# Mutating a minibinder against a Streptomyces DUF2493 domain-containing protein

Target, a DUF2493 domain-containing protein from Streptomyces: MTLVLEEPRVLVCGSRRWPWPGTVEAVLDRLLARHGKDLVVIEGAATGADSAAHAWCERHCLGPERHRCHPVDWAAERRARPQAWRMAGPERNTRMLVQERPRLLIAFHDHFSPGSGGTSDMCLRGLTERVSVWLVPSEGAPRGAWLRLGMFPEGRQRRIRGELDAATHSGKAAEVPESGGH

Starting binder: QDDEFEDMEKLFQYVVKNPEKYKDMKKFKELLKKLLKEGKISEETYDNLIEYFEESGFKSVKRFLRLWKWFFL

Modelled complex:
Amino acid sequence: MTLVLEEPRVLVCGSRRWPWPGTVEAVLDRLLARHGKDLVVIEGAATGADSAAHAWCERHCLGPERHRCHPVDWAAERRARPQAWRMAGPERNTRMLVQERPRLLIAFHDHFSPGSGGTSDMCLRGLTERVSVWLVPSEGAPRGAWLRLGMFPEGRQRRIRGELDAATHSGKAAEVPESGGH
Amino acid sequence: QDDEFEDMEKLFQYVVKNPEKYKDMKKFKELLKKLLKEGKISEETYDNLIEYFEESGFKSVKRFLRLWKWFFL
């Protein structure tokens, strides 16, 4: 089975308190106008930027093949792994990269820090896997900048590389379940 | 240059005039150096693009331009 690496697959991440859902909508409207039914939107079901993308996908009737949502059940994680439940976020971020193979990652974050946080974790994992990452730092899309690996602390880079290498060599995150074949 | 978005617009205008030339990575890097020297792109834009192509960015200039067009054209 050949993965569609040339399709316009876009991963949306960002602040859980992103204040401008209209900015996310404007970016996705532009992508939809350009790519039509080929557009695939991937998001992690967080609040803020992810939620804006989620709602946009529903309004535009993207079905499950074109709207790839990767939630974390935080209550279940806390029950199953009371001392390790926080790992579910990074694990979901890796799953999105390995399973969905985005061509572009767009981060919506008005207080982006390369040193810590969930958005920077997603961006660093994306960059480590050679996915281009565009940061939109304010309401004025498409204003922003490309992020690069050198902006992140070296220790963080090494840790994330190690986690991604381990996930890839295990084959677990690279295997696509038969249900993903819509 | 204060705005990487504006720098990318300038770069795109040069590349689309001769797209077959600039699918060659060596020629594309020469264009980047020229535009930096002429002050048409910032050092930050230049450094970021070089890092992408040397480390993990785009596999080809063609894919880079395709992604840029997603947002801006």

All structures and binding effects described here were computed rather than measured.

## The binder's first and fifth helices

The first mutant changed the binder's Glu4 to Ala. In helix 1, the glutamate had rested on the target's Ala145 and hydrogen-bonded to the backbone of Trp146. Carrying this mutation, the binder was predicted to bind more strongly than the starting design, and it became the baseline. The pose shifted: Ala4 lay against the target's Trp134 and made a backbone-to-backbone hydrogen bond with Pro142. The binder's Asp3 lost a salt bridge to target Arg143, while its Glu55 gained a hydrogen bond to the backbone of target Leu149. The small side chain probably let helix 1 settle closer.

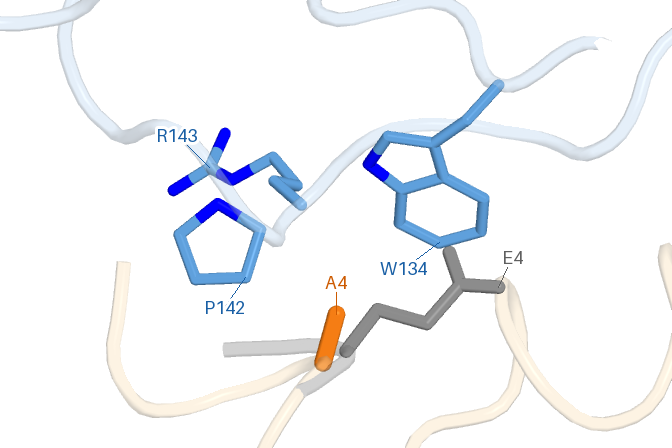
Glu4 to Ala near target Trp134, Pro142 and Arg143, with the old binder laid onto the new pose, the old side chain gray, the new one orange and target residues blue. Only one of the repeated predictions is pictured each time, with dashes for its possible hydrogen bonds; the text counts only contacts that most of the models share.

Next came Phe64 to Val with Phe71 to His, both in helix 5. Phe64 had leaned on the target's Trp146, and Phe71 sat among its Pro8, Arg9, Leu31, Arg103 and Leu104. With both in place, binding was expected to fall far below the baseline. The complex could not be modelled reliably. A polar histidine may have suited that largely greasy pocket poorly, though either mutation could have been responsible.

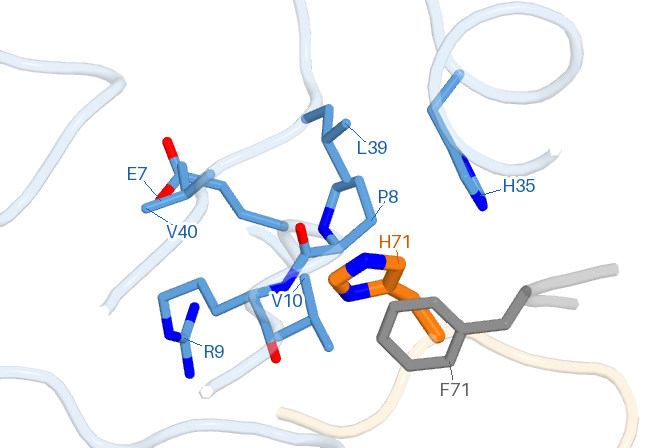
Phe71 to His, overlaid on the earlier pose, near target Pro8, Arg9, Val10 and His35.

Ala4 to Lys was paired with Leu67 to Phe. Ala4 had contacted the target's Trp134 and Pro142, and Leu67, in helix 5, its Arg103. Adding these mutations made predicted binding much weaker, and left the binder without a trustworthy placement. Both side chains grew, so crowding was plausible, and the lysine would also have brought positive charge near the target's Arg143.

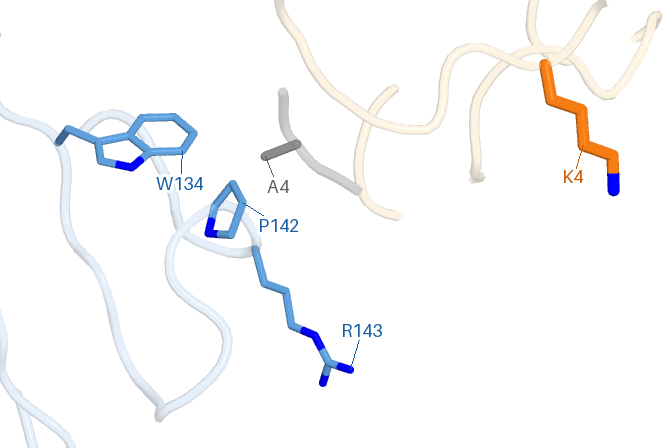
Ala4 to Lys, overlaid on the earlier pose, beside target Trp134, Pro142 and Arg143.

## Helix 4 and the target's Trp146 to Gly150 stretch

Another mutant combined Glu55 to Arg with Leu67 to Phe. Glu55, in helix 4, had formed a salt bridge with the target's Arg148 and hydrogen bonds to the backbone of Leu149 and Gly150, while Leu67 touched its Arg103. This was predicted to be a far weaker binder than the baseline. Its pose was uncertain, but the charge reversal would have set one arginine against another, on top of any cost from Phe67.

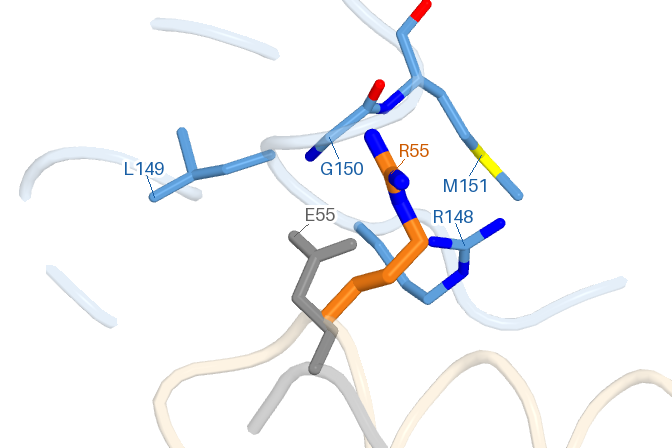
Glu55 to Arg, overlaid on the earlier pose, with target Arg148, Leu149 and Gly150.

Glu55 to Met was then tried with Phe64 to Trp, altering the same partner of the target's Arg148 and the ring that lay on its Trp146. Binding was expected to decrease relative to the baseline. No dependable arrangement emerged. Methionine could not have replaced the carboxylate's salt bridge and hydrogen bonds, and tryptophan may have been too large at position 64.

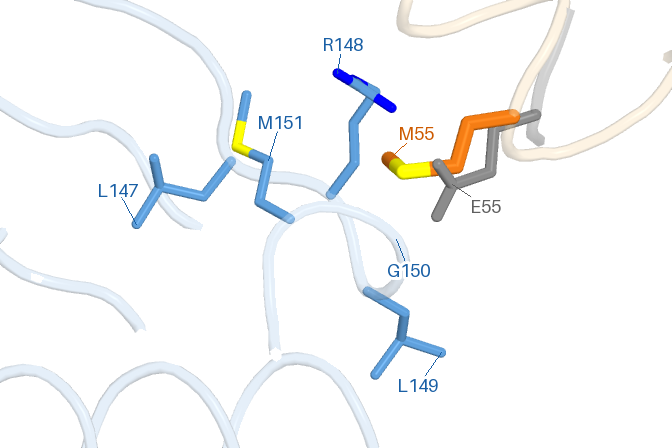
Glu55 to Met, overlaid on the earlier pose, along target Leu147 to Met151.

Also in helix 4, Glu44 to Arg went in with Tyr52 to Leu. Glu44 had only grazed the target's Arg143, whereas Tyr52 packed against its Trp146 and Arg148. Together the mutations were predicted to weaken binding greatly, and the binder's position was unresolved. Losing the tyrosine's flat surface, or placing a positive charge by the target's Arg143, could each have accounted for it.

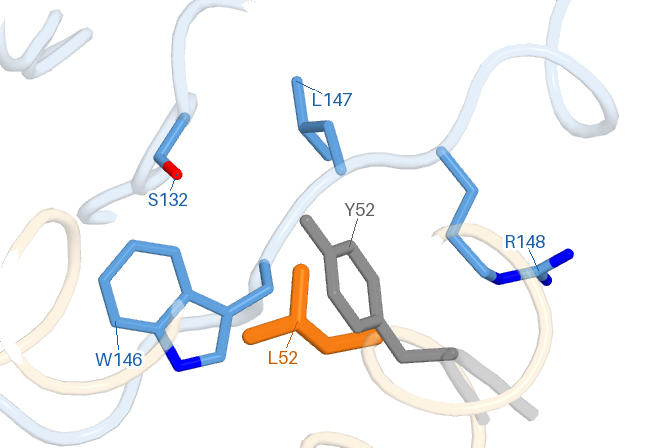
Tyr52 to Leu, overlaid on the earlier pose, near target Ser132, Trp146 and Arg148.

## Helix 5 and its neighbours

Leu67 to Trp was combined with Phe72 to Gln. Leu67 had touched the target's Arg103, and Phe72 its Arg30, Leu31 and Leu104. Carrying both, the binder was predicted to bind far less well than the baseline. There was no convincing pose to inspect, but the pair added bulk at position 67 and took a hydrophobic ring away from two target leucines.

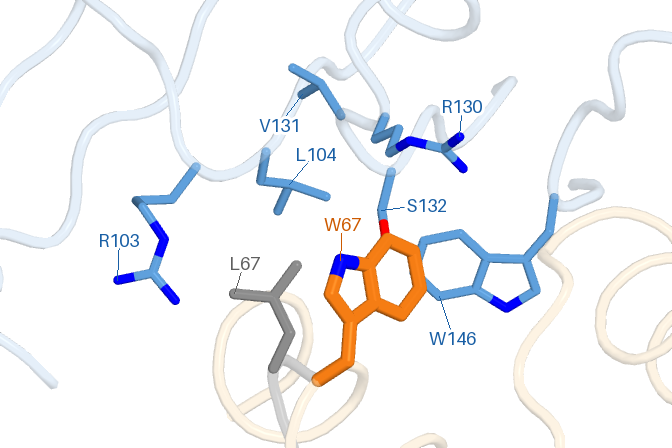
Leu67 to Trp, overlaid on the earlier pose, near target Arg103, Leu104, Ser132 and Trp146.

The following mutant had Ala4 to Asp and Phe71 to Thr, at the residue lying on the target's Trp134 and the ring lodged by its Leu31 and Leu104. Expected binding dropped steeply from the baseline, and the docking was unreliable. Threonine would have left much of the pocket empty. Aspartate, like glutamate and lysine, may have been too large or polar for position 4.

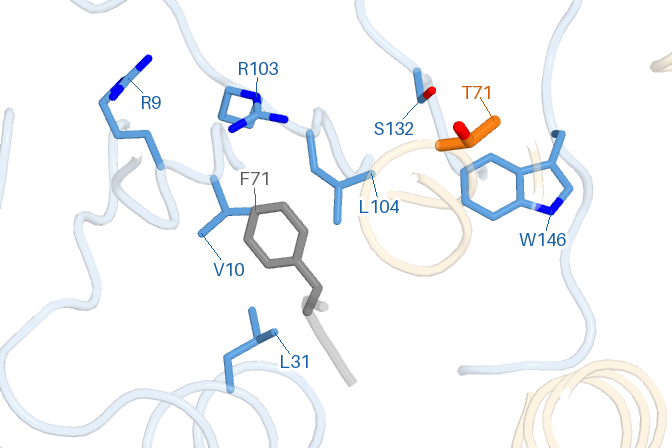
Phe71 to Thr, overlaid on the earlier pose, with target Arg9, Val10, Leu31 and Leu104.

Tyr52 to Phe came with Leu67 to Tyr. Tyr52 had rested on the target's Trp146 and Arg148, and Leu67 on its Arg103. Adding these made computed binding much weaker, with no well-defined complex. Position 52 lost only a hydroxyl, so suspicion fell on position 67, where every aromatic tried had accompanied a large predicted loss, although never as a lone mutation.

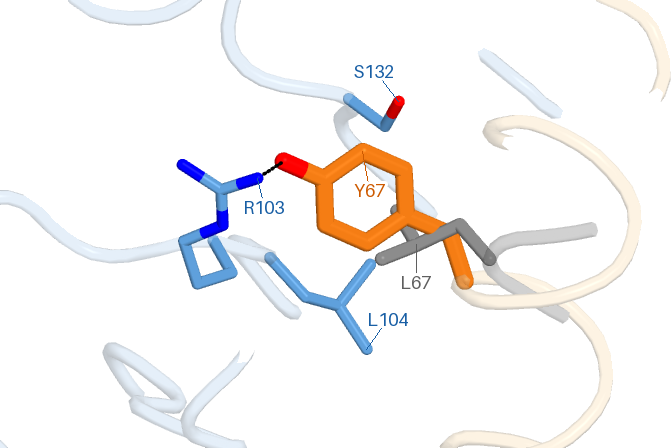
Leu67 to Tyr near target Arg103, Leu104 and Ser132.

Ser60 to Glu was paired with Leu67 to Ile. Ser60, in helix 5, had no consistent partner, while Leu67 lay against the target's Arg103. This mutant was predicted to be a stronger binder than the baseline, and replaced it. Glu60 formed a salt bridge with the target's Arg130, Ile67 touched its Leu3, and the binder's Phe72 picked up target Trp134. The new charge pair and a still compact side chain at 67 offered a likely explanation, though their shares were unknown.

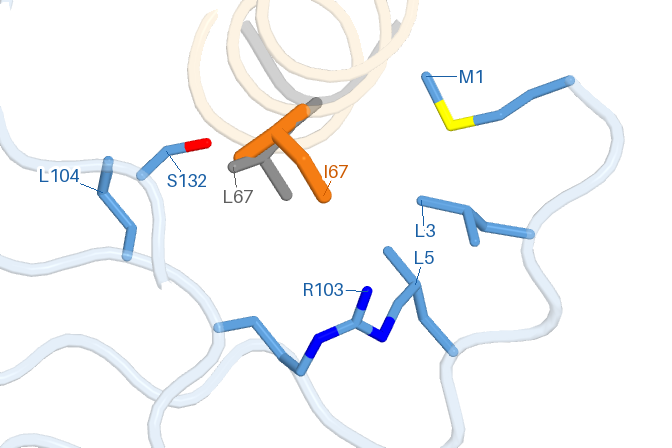
Leu67 to Ile among target Leu3, Leu5, Arg103 and Leu104.

Phe71 to Thr was next combined with Phe72 to Tyr. Between them, these rings had covered the target's Leu31 and Leu104, with Phe71 also reaching Pro8 and Phe72 reaching Trp134. Binding was expected to decrease sharply from the new baseline. The binder could not be placed with confidence, perhaps because both mutations put hydroxyls into a hydrophobic patch and one removed a ring.

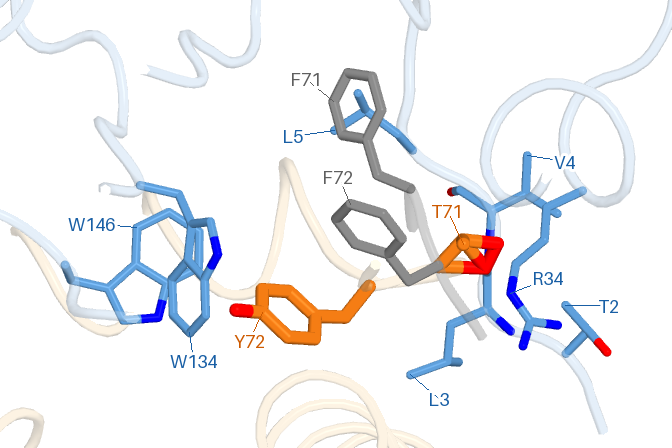
Phe71 to Thr and Phe72 to Tyr, with target Leu3, Arg34, Trp134 and Trp146.

Then came Trp68 to Phe with Leu73 to Phe. Trp68 had packed on the target's Trp134 and Trp146, and the C-terminal Leu73 just brushed its Arg34. Adding the pair was predicted to make binding much tighter, and both were kept in the baseline. Phe68 stayed on the target's Trp134, and Phe73 made a backbone hydrogen bond with its Arg34, while the binder's Glu44 lost its salt bridge to target Arg143. A smaller ring at 68 may have seated helix 5 better, but these contacts hardly explained so large a gain.

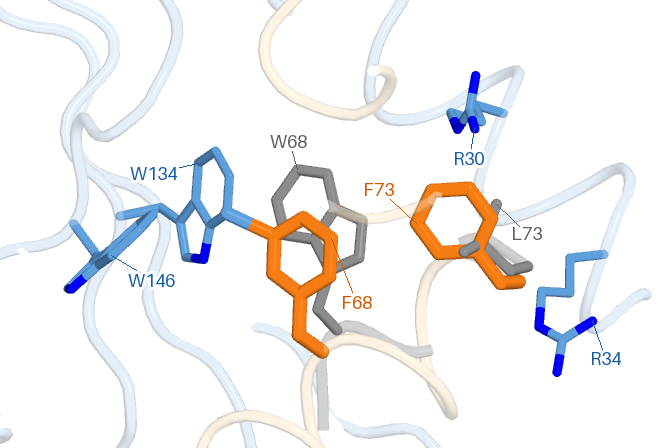
Trp68 to Phe and Leu73 to Phe, with target Arg30, Arg34, Trp134 and Trp146.

Met8 to Gln, in helix 1, went in with Phe64 to Asn. Both old residues had touched the target's Trp146, and Phe64 also its Ser132. Carrying these, the binder was predicted to bind more strongly, and became the baseline. Gln8 hydrogen-bonded to the target's Trp146 and packed on Trp134, while Asn64 hydrogen-bonded to its Ser132 and still touched Trp146. The amides seemed to satisfy polar groups while preserving packing, and neither valine nor tryptophan had offered an amide at 64.

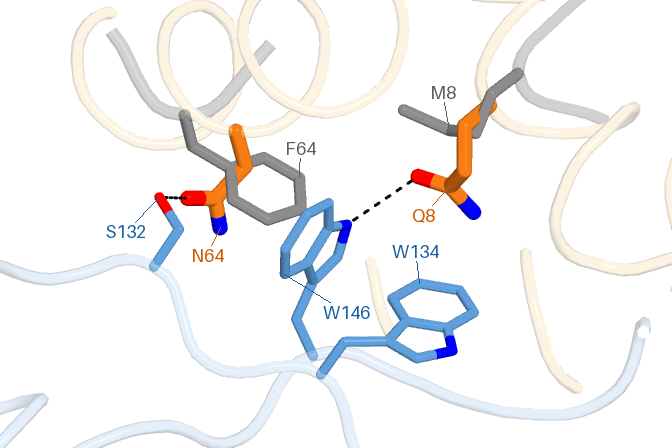
Phe64 to Asn and Met8 to Gln beside target Ser132, Trp134 and Trp146.

## The binder's N-terminal end and other contact sites

Phe5 to Asp was tried with Ser56 to Glu. Phe5, in helix 1, had nestled among the target's Arg30, Trp134, Ala141 and Pro142, whereas Ser56, in helix 4, had no regular contact. Binding was expected to fall well below the baseline. Asp5 found no lasting partner, and the binder's Ala4 and Gln8 came off target Trp134. Glu56 reached the target's Arg148, but that apparently could not offset the loosening of helix 1.

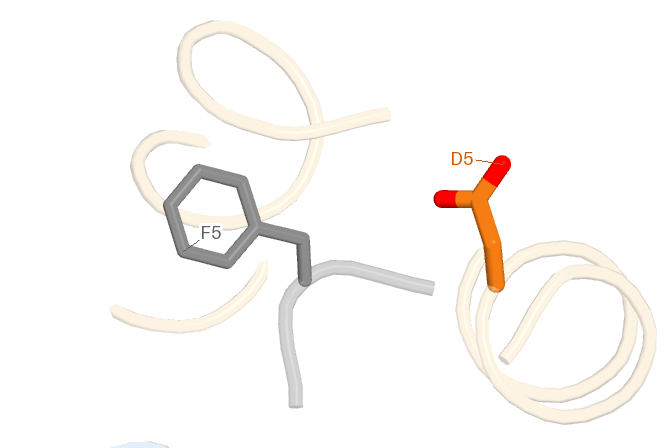
Phe5 to Asp, with the old binder laid onto the new pose and no target residue near enough to draw.

Asp3 to Asn accompanied Phe5 to Asn. Asp3, in the N-terminal loop, had touched the target's Pro142, which was also one of Phe5's partners. These mutations made predicted binding far weaker. Asn3 moved to the target's Ala141 and Asn5 retained only its Trp134, although the binder's Glu9 gained a salt bridge with target Arg30. As with aspartate, a small polar residue at 5 probably could not replace the ring's packing.

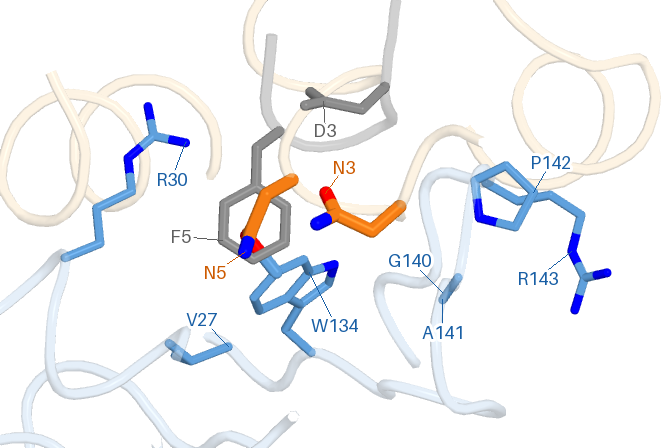
Phe5 to Asn and Asp3 to Asn near target Arg30, Trp134, Ala141 and Pro142.

Leu49 to Phe was paired with Glu60 to Asp. Leu49, in helix 4, had scarcely reached the target's Trp146, and Glu60 held the salt bridge to its Arg130. This mutant was predicted to bind about as well as the baseline, and was not carried forward. Asp60 kept the bridge and Phe49 packed on the target's Trp146, but the binder's Phe5 lost target Trp134. Either acid seemed to serve at 60, and the packing changes may have cancelled.

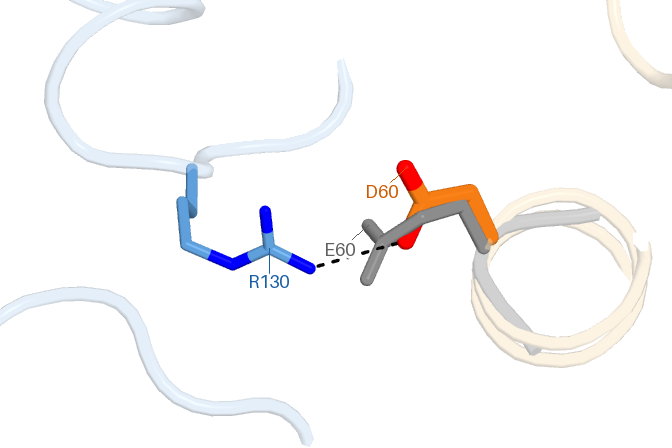
Glu60 to Asp beside target Arg130.

Asp3 to His was combined with Phe72 to Tyr. Asp3 had lain on the target's Pro142, and Phe72 by now on its Val27 and Leu31. Expected binding dropped far below the baseline. The pose shifted, leaving His3 without a stable contact and Tyr72 making backbone hydrogen bonds with the target's Arg30 and Arg34 in place of the old packing. The binder's Ala4 also left target Trp134. The hydroxyl may have been unwelcome on that hydrophobic surface, though His3 could have contributed.

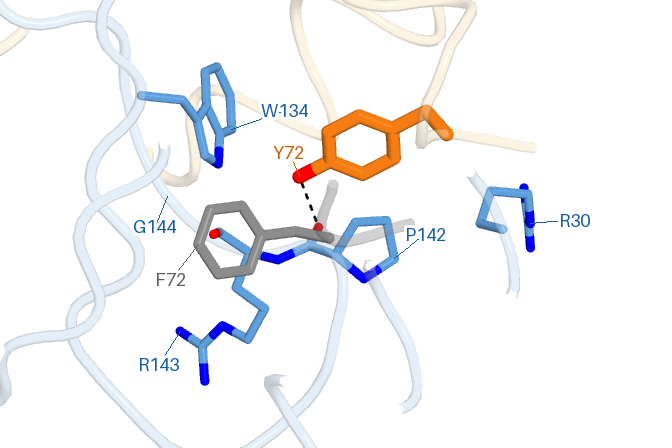
Phe72 to Tyr, with the old binder laid onto the new pose, near target Arg30, Trp134, Pro142 and Arg143.

## What this target wants from a binder

The best design carried Glu4 to Ala, Met8 to Gln, Ser60 to Glu, Phe64 to Asn, Leu67 to Ile, Trp68 to Phe and Leu73 to Phe. It was predicted to bind far better than the starting binder, with a confidently modelled interface.

Its sequence: QDDAFEDQEKLFQYVVKNPEKYKDMKKFKELLKKLLKEGKISEETYDNLIEYFEESGFKEVKRNLRIFKWFFF

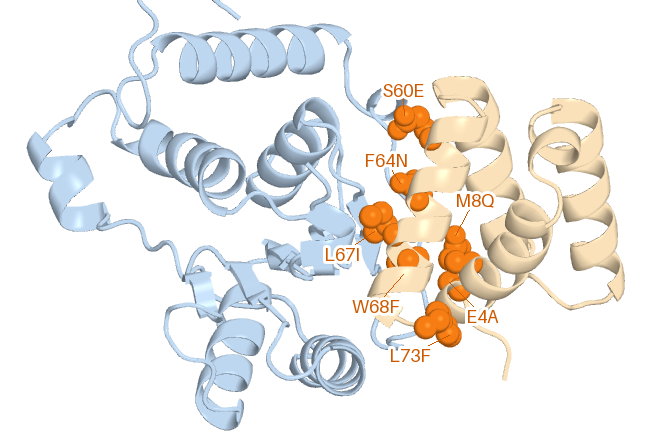
The whole final complex, with the target pale blue, the binder pale orange and side chains that differ from the start as orange spheres.

The predictions favored an aromatic core, with binder Phe5 and Phe68 on the target's Trp134, Tyr52 on its Trp146 and Arg148, Phe71 by its Leu31 and Leu104, and Phe72 on its Val27 and Leu31. Alongside these, they favored a small alanine at binder position 4, a compact aliphatic residue at 67, phenylalanine at 73, and amides at 8 and 64 to hydrogen-bond with the target's Trp146 and Ser132. The target's arginines were best met by acids, with binder Glu44 facing Arg143, Glu51 and Glu55 facing Arg148, and Glu or Asp at 60 facing Arg130.

The predictions disfavored polar replacements at binder positions 5, 71 and 72, even tyrosine at 72, along with aromatics at 67, charged residues at 4, and loss of the acid at 55. Only Glu4 to Ala was tested alone, so the other preferences were inferred from paired mutations and modelled contacts.